The target is a SnoaL-like domain-containing protein from Lujinxingia, possibly a single domain of it. Its binding site combines a largely hydrophobic surface of strands and helices with loops that offer exposed backbone and polar side chains. The binder is a nanobody, numbered sequentially along its chain rather than by an antibody scheme. All structures here are computed, and every effect on binding is a model's estimate from them, not a measurement.

Target: MSMSAKDFLRAYNDAFIEPDVDFLVSHTSEDIRWEMVGETVIEGRAAFQEALSQMEGSTTLEMNVDTLYVTDGRGTVSGTMRTLSALGEEYHFAFCDLYEFEGDSELRVTKLTAYVITLTET

Starting nanobody: QVQLQESGGGLEQPGGSLRLSCATSGVIFIINELGWYRQAPGKQRELVATFTEGGKIDYADFVEGRFTISRDNAKNTVYLQMNGLRPEDTAVYYCHAKMSHARINLTFDYWGQGTQVTVSS

Predicted complex (target, then binder):
Amino acid sequence: MSMSAKDFLRAYNDAFIEPDVDFLVSHTSEDIRWEMVGETVIEGRAAFQEALSQMEGSTTLEMNVDTLYVTDGRGTVSGTMRTLSALGEEYHFAFCDLYEFEGDSELRVTKLTAYVITLTET
Amino acid sequence: QVQLQESGGGLEQPGGSLRLSCATSGVIFIINELGWYRQAPGKQRELVATFTEGGKIDYADFVEGRFTISRDNAKNTVYLQMNGLRPEDTAVYYCHAKMSHARINLTFDYWGQGTQVTVSS
């Protein structure tokens, strides 16, 4: 059982929420490709770091990780989130993130692909 | 893909009224700011009215109580009711939204195509 890669992805996912920008940048490759499917692609560690400085406006109220899988330098994290907008409105999402990472003792994310679906409240 | 679509522009007489509408579409984004800007020929684009933090409303000084911004959250639509129109209100009016990507809270600015408002002199 390899807990280090699994623990790494959990820590990386948590770092987006805290947020822990230093952790994210230090564990991201120079040639990172960060895709928000259907919207934008951010390429390179410099652009990645600049984008993280613009994480504002919304507040995470809840995050539930439903699945987390890792095999052969690839991983998947999926679950749901509730978020409060700057306008004071609540949103509910399902997400599925696909990871590629490299390294042995010190892992770095080389690719992050995020899929998001809005959930309707009933 | 996020899209903003304006409507309601046209030609009016001084003192007249127009109501602009902007429908937003997109399923993965959180709206953090939503409002209206305008650009007259030869001038820079300027704020007219917008919803900001906490749902507060910012109006530009030149509005002078003549315009009212409102929204219909069920339809993701923002409106600008324009009363007491003046020739200097002649401009292209743009819908603007600041939206965050839901998963990662990364913020983007979106603009509509613009709708022409012309007030005769």
């Amino acid at each position: 059982m390899s807990m280090s890669a699994k623990d790494f992805l959990r820590a990386y996912n948590d770092a987006f929420i805290e947020p822990d920008v230093d952790f994210l940048v230090s564990h991201t490759s120079e040639d990172i490709r960060w895709e928000m499917v259907g919207e934008t692609v951010i390429e390179g560690r410099a652009a990645f770091q600049e984008a993280l400085s613009q994480m504002e406006g919304s507040t995470t109220l809840e995050m539930n990780v439903d699945t987390l899988y890792v095999t052969d330098g690839r991983g998947t994290v999926s679950g749901t989130m509730r978020t409060l907008s700057a306008l004071g409105e609540e949103y509910h999402f399902a997400f599925c993130d696909l990871y590629e990472f490299e390294g042995d003792s010190e892992l770095r994310v080389t690719k992050l692909t995020a899929y998001v679906i809005t959930l309707t409240e009933t | 893909q996020v899209q903003l679509q304006e409507s309601g522009g046209g030609l009016e007489q001084p003192g007249g009224s127009l109501r602009l509408s902007c429908a937003t579409s997109g399923v993965i984004f959180i709206i953090n700011e939503l409002g209206w800007y305008r650009q007259a020929p030869g001038k820079q684009r300027e704020l007219v009215a917008t919803f900001t933090e906490g749902g507060k409303i910012d109006y530009a000084d030149f509005v002078e109580g003549r315009f009212t911004i409102s929204r219909d959250n069920a339809k993701n639509t923002v409106y600008l009711q324009m009363n007491g129109l003046r020739p200097e209100d002649t401009a292209v009016y743009y819908c603007h939204a600041k939206m965050s990507h839901a998963r990662i809270n990364l913020t983007f600015d979106y603009w509509g195509q613009g709708t022409q408002v012309t007030v005769s002199s």

At the start, the binder's CDR3 reaches target F16, W34 and D97, while CDR1 lies against target Y91 and F93 and the loop around S58. Framework R71 forms a salt bridge with target E89.

The first candidate carries I30R, replacing a CDR1 isoleucine that packs against target S58, T83, S85, Y91 and F93. It ranks lower than the starting design and is dropped. Arginine hydrogen-bonds to target S58 and T83 but no longer reaches F93, and binder N32 loses its bond to S58. The new polar contacts probably do not repay the lost hydrophobic fit.

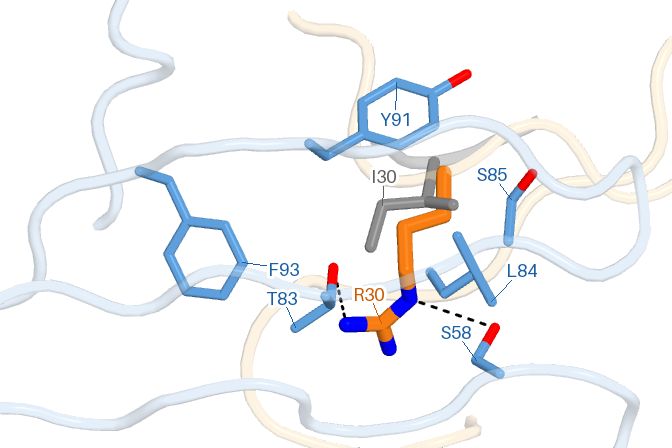
I30R beside target S58, T83, Y91 and F93, with the old side chain gray, the new one orange and target residues blue. Each close-up shows one of several predicted models, with close polar atoms joined by dashes; some don't hold up in repeat predictions, and the text doesn't count them.

Next come S100A, I104T and L106I, all in CDR3. S100 only grazes target E56 and S58, I104 rests on F16 and W34, and L106 lies against M36 and A51. The result is a predicted gain, making this the best design so far. A100 stays peripheral, T104 keeps both aromatic partners, and I106 now meets target W34, A51 and L52. Binder T107 also gains a hydrogen bond to the target's Q54 backbone. The loop may be better seated, though no single edit can be credited.

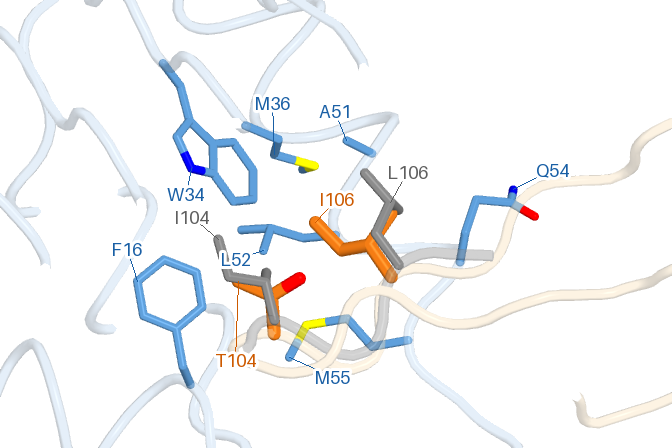
L106I and I104T with target F16, W34, M36, A51 and L52.

I28G removes a CDR1 side chain that now packs on target T118. This is predicted to improve binding and is carried forward. The glycine backbone hydrogen-bonds to T118, and neighbouring binder V27 picks up target I117. Without the side chain, the loop can apparently settle closer to this strand.

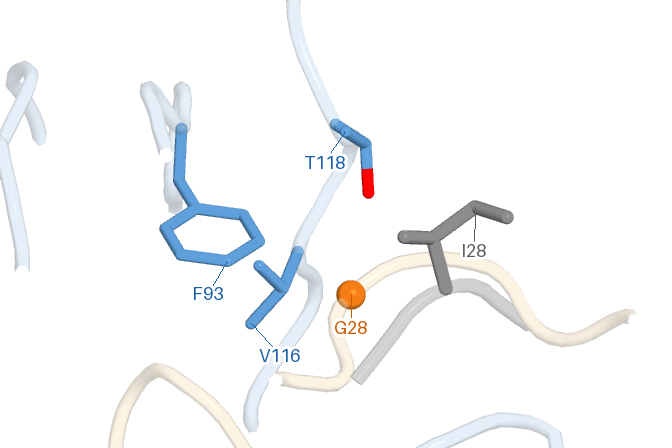
I28G near target V116 and T118, with the old binder laid onto the new pose.

N105Y replaces a CDR3 asparagine that hydrogen-bonds to target S58. The ranking is essentially unchanged, so the edit is not kept. Tyrosine spreads across target I17, S58, M81 and T83 and bonds to T60. That added surface may merely offset the lost bond to S58.

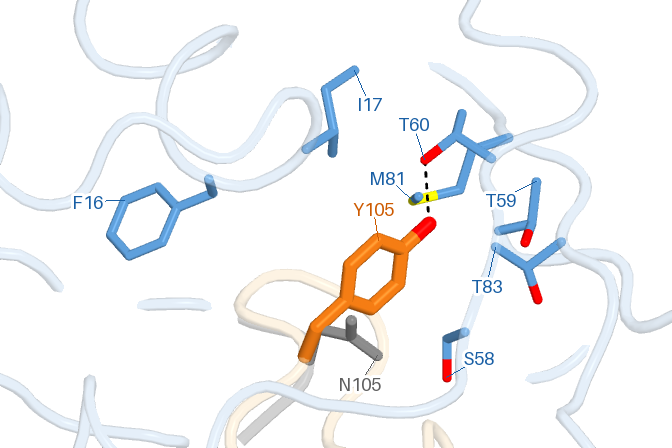
N105Y among target I17, S58, T60, M81 and T83.

The following candidate combines G28W, E33L and R103K. G28 makes its backbone bond to target T118, and E33 hardly reaches L87. R103 forms a salt bridge with target D97, bonds to N13 and packs on F95 and V116. Together the edits give a predicted loss and are discarded. Tryptophan only brushes the target, the T118 bond and the binder's V27 contact disappear, and L33 remains marginal. Lysine keeps both polar interactions while exchanging target V116 for M81. Bulk at position 28 is a plausible cause, but it is not isolated here.

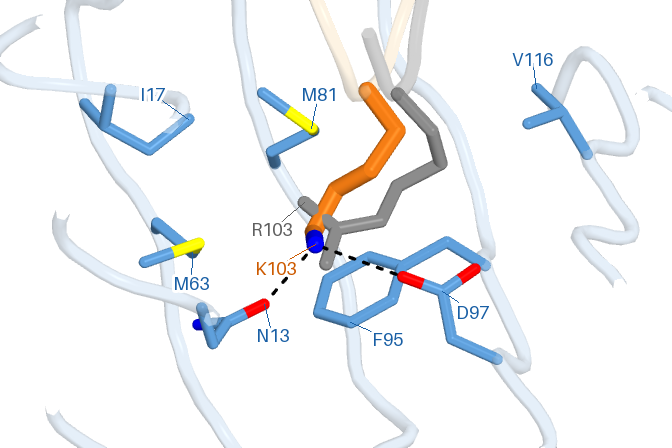
R103K with target N13, M81, F95, D97 and V116.

I106P alters the isoleucine resting on target W34 and A51. It ranks far lower than the best design so far. Proline still touches both and adds M36, but binder N105 loses its bond to target S58, and T107 loses its backbone pairing with Q54. Proline's constrained backbone probably distorts the loop on either side.

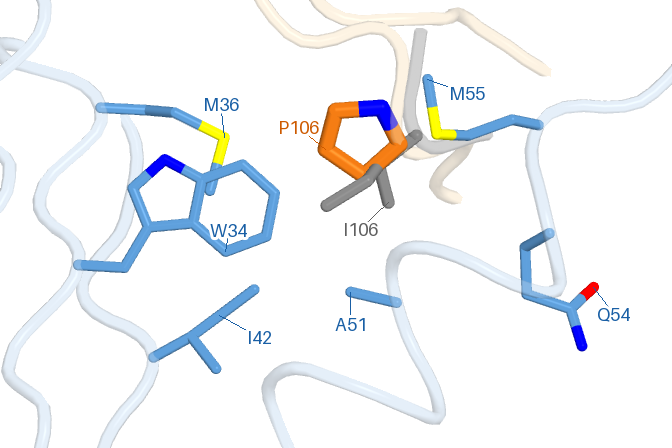
I106P near target W34, M36, A51 and Q54.

N32F, I106L and Y110F are tried together. N32 hydrogen-bonds to target S58 and the A86 backbone, I106 sits on W34 and A51, and Y110 bonds to E39. A large predicted loss rules the set out. F32 packs against the target loops but cannot make asparagine's bonds, and F110 lacks the hydroxyl that reached E39. Binder T107 also loses bonds to target Q54 and E56. Since L106 remains well packed, the lost hydrogen bonds seem the likelier explanation.

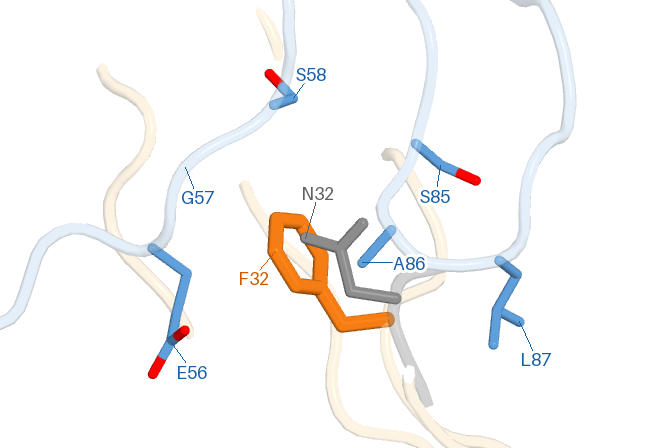
N32F beside target E56, G57, S58 and A86.

Another candidate brings T52I, N105Y and T107N. T52 in CDR2 skims target A86 and L87, N105 bonds to S58, and T107 bonds to the backbone of Q54 and E56. It ranks higher and becomes the best design so far. I52 stays marginal, Y105 repeats its earlier contacts, and N107 preserves the backbone bonds while also packing on Q54. Binder R103 gains target M81 and A114, although Y110 lets go of E39. As N105Y alone made no clear difference, the improvement presumably needs at least one of the other edits.

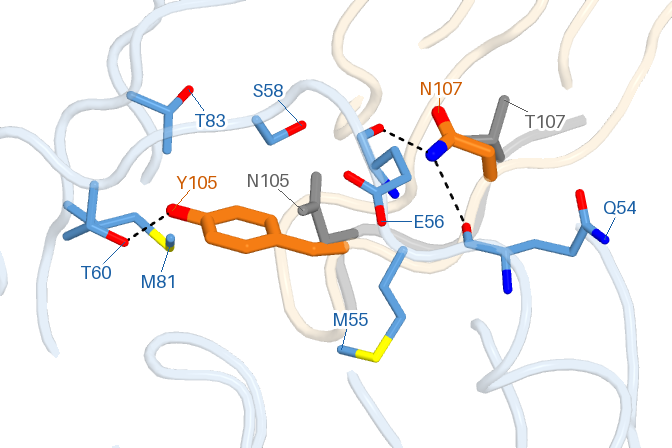
N105Y and T107N with target Q54, E56, S58, T60, M81 and T83.

From there, E53K, Y105M and F108L are introduced. E53 touches target A86; Y105 covers I17, S58, M81 and T83 and bonds to T60; F108 lies on M36 and I42. The combination is predicted to impair binding severely and is set aside. K53 keeps A86, but M105 gives up I17, M81 and the T60 bond, and L108 scarcely meets the target. Losing the aromatic packing may outweigh a new salt bridge between binder K98 and target E56.

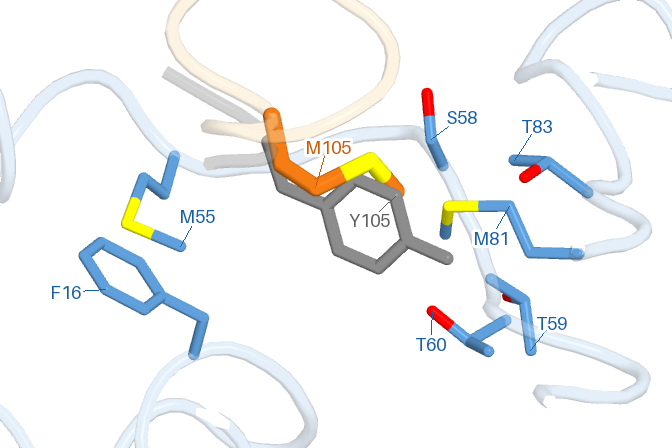
Y105M near target M55, S58, T60, M81 and T83.

I30Q, Y105W and I106Y follow. I30 packs on target T83, S85, Y91 and F93, Y105 spans I17 to T60, and I106 nestles against W34, A51 and L52. This candidate ranks much lower and is not retained. Like arginine, Q30 bonds to target S58 and T83 but abandons F93. W105 bonds to the F16 backbone while leaving I17 and M81, and Y106 leaves W34 and L52. The larger rings may not fit where their predecessors did, though the edits' effects cannot be separated.

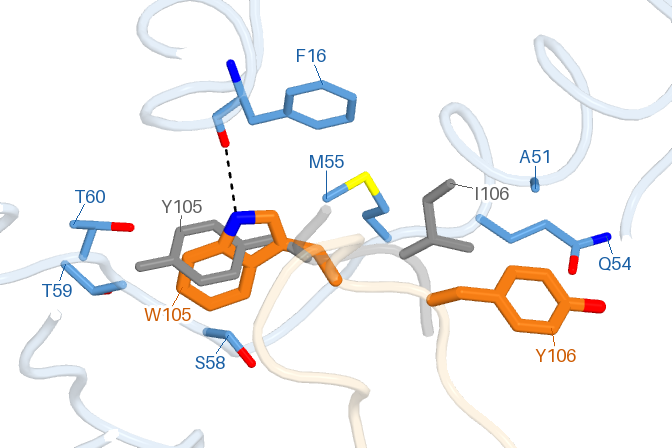
Y105W and I106Y with target F16, A51, M55, S58 and T60.

I106Y also appears with G28N and E53D. Beforehand, I106 contacts target W34, A51 and L52, G28 bonds to T118, and E53 touches A86. The outcome is a predicted loss, leaving the best design so far in place. N28 adds hydrogen bonds to target V116 and T118, and D53 keeps A86, yet binder V27 loses I117. Y106 again leaves W34 and L52, and binder T104 loses F16. Disturbed hydrophobic packing probably costs more than the new bonds return.

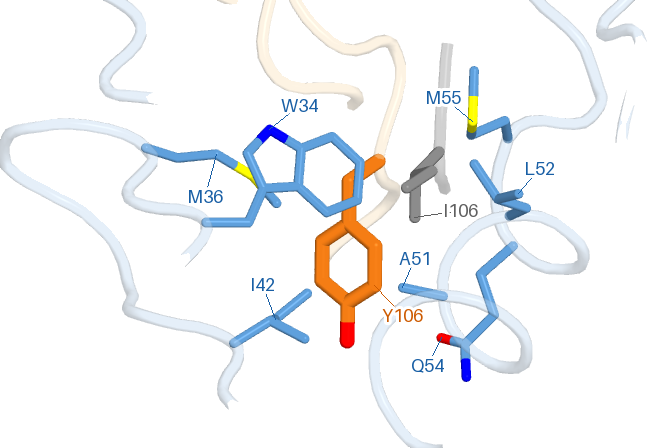
I106Y among target W34, M36, I42, A51 and L52.

The next set is N32G, R103K and T104S. N32 bonds to target S58 and A86, R103 is anchored at N13 and D97 with broad packing nearby, and T104 rests on F16 and W34. It ranks far lower and is rejected. The model cannot place this binder reliably, so there are no new contacts to interpret. Trimming several interface side chains at once may leave too little to hold it.

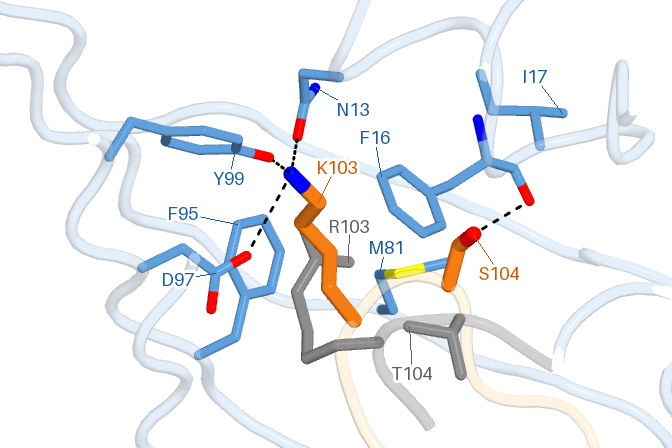
R103K and T104S near target N13, F16, F95 and D97.

G28L acts alone on the glycine whose backbone bonds to target T118. It is predicted to impair binding, so glycine stays. Leucine makes only glancing contact, the bond disappears, and binder V27 loses target I117, as it did with tryptophan and asparagine. This supports the idea that a side chain here hinders the loop's fit against the strand.

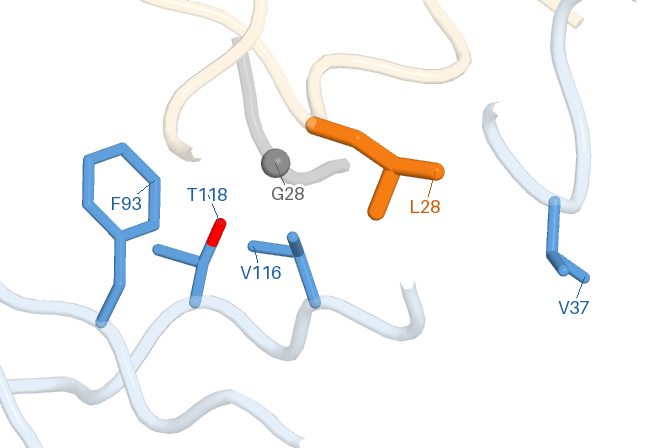
G28L beside target V37, F93, V116 and T118.

A102T, T104V and F108M change CDR3 residues that pack, respectively, on target F93, on F16 and W34, and on M36 and I42. The predicted loss is large, and none is kept. T102 adds target V116 and V104 retains its partners, but M108, like leucine before it, loses M36 and I42. Binder Y105 also slips off I17. The missing phenylalanine is a reasonable suspect, although it is never replaced alone.

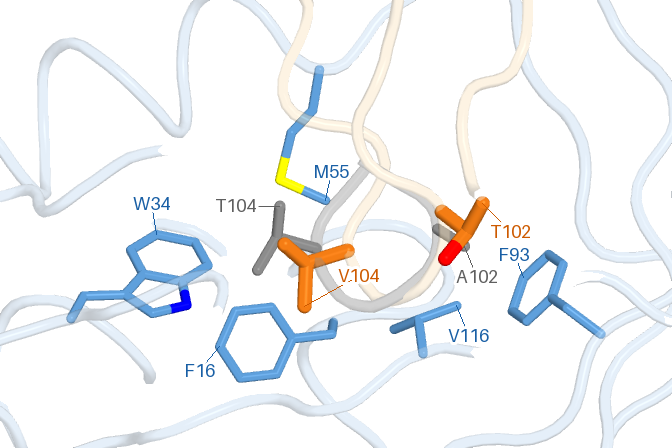
T104V and A102T with target F16, W34, F93 and V116.

N107L replaces the asparagine that packs on target Q54 and bonds to the backbone of Q54 and E56. It ranks far lower and is dropped. Leucine loses all of these bonds, including the one made by its own main chain, and distant contacts at binder V2, V27 and N32 go too. Threonine and asparagine can both bond to this exposed backbone, so a polar side chain probably helps hold the loop in register.

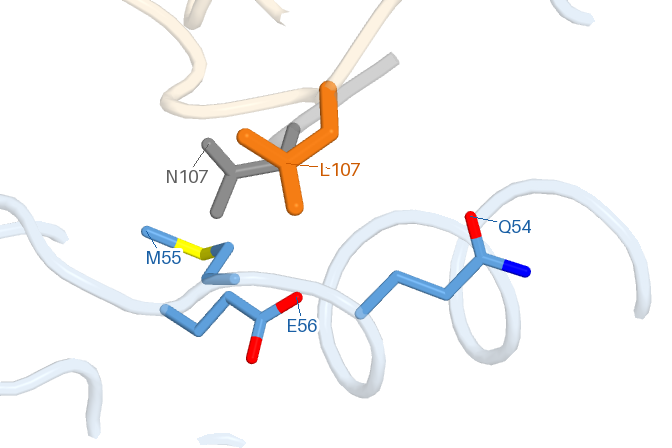
N107L next to target Q54, M55 and E56.

The best design overall is the candidate that introduced T52I, N105Y and T107N, which also carries I28G, S100A, I104T and L106I. It ranks far higher than the start, and its interface is predicted with confidence.

Final nanobody: QVQLQESGGGLEQPGGSLRLSCATSGVGFIINELGWYRQAPGKQRELVATFIEGGKIDYADFVEGRFTISRDNAKNTVYLQMNGLRPEDTAVYYCHAKMAHARTYINFDYWGQGTQVTVSS

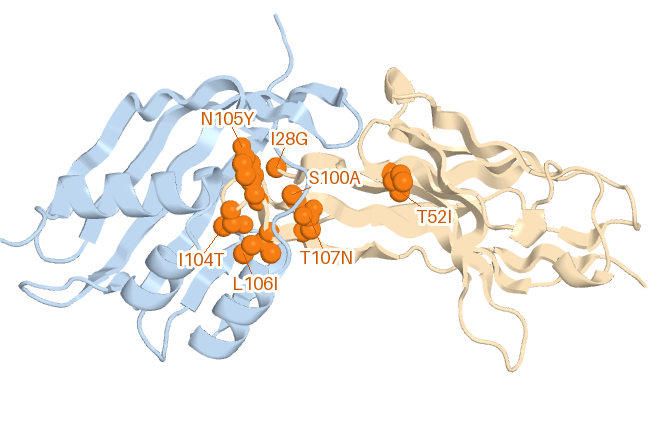
The whole final complex, with the target pale blue, the binder pale orange and side chains that differ from the start as orange spheres.

For this target, the predictions favor hydrophobic packing framed by well-placed hydrogen bonds. The clearest preferences, from single edits, are glycine at binder position 28 beside target T118, isoleucine at 30 against Y91 and F93, and a small polar residue at 107 for the backbone of Q54 and E56.

Combined edits suggest keeping binder N32 for target S58 and A86, and R103 for N13 and D97. They also point to threonine at 104 on target F16 and W34, a branched aliphatic residue at 106 on W34, A51 and L52, and phenylalanine at 108 on M36 and I42. Tyrosine fits at 105, though it brings no predicted gain alone. The things to avoid are a side chain at 28, long polar residues at 30, proline and probably tyrosine at 106, and nonpolar replacements for the side chains that bond to the target's loop backbone.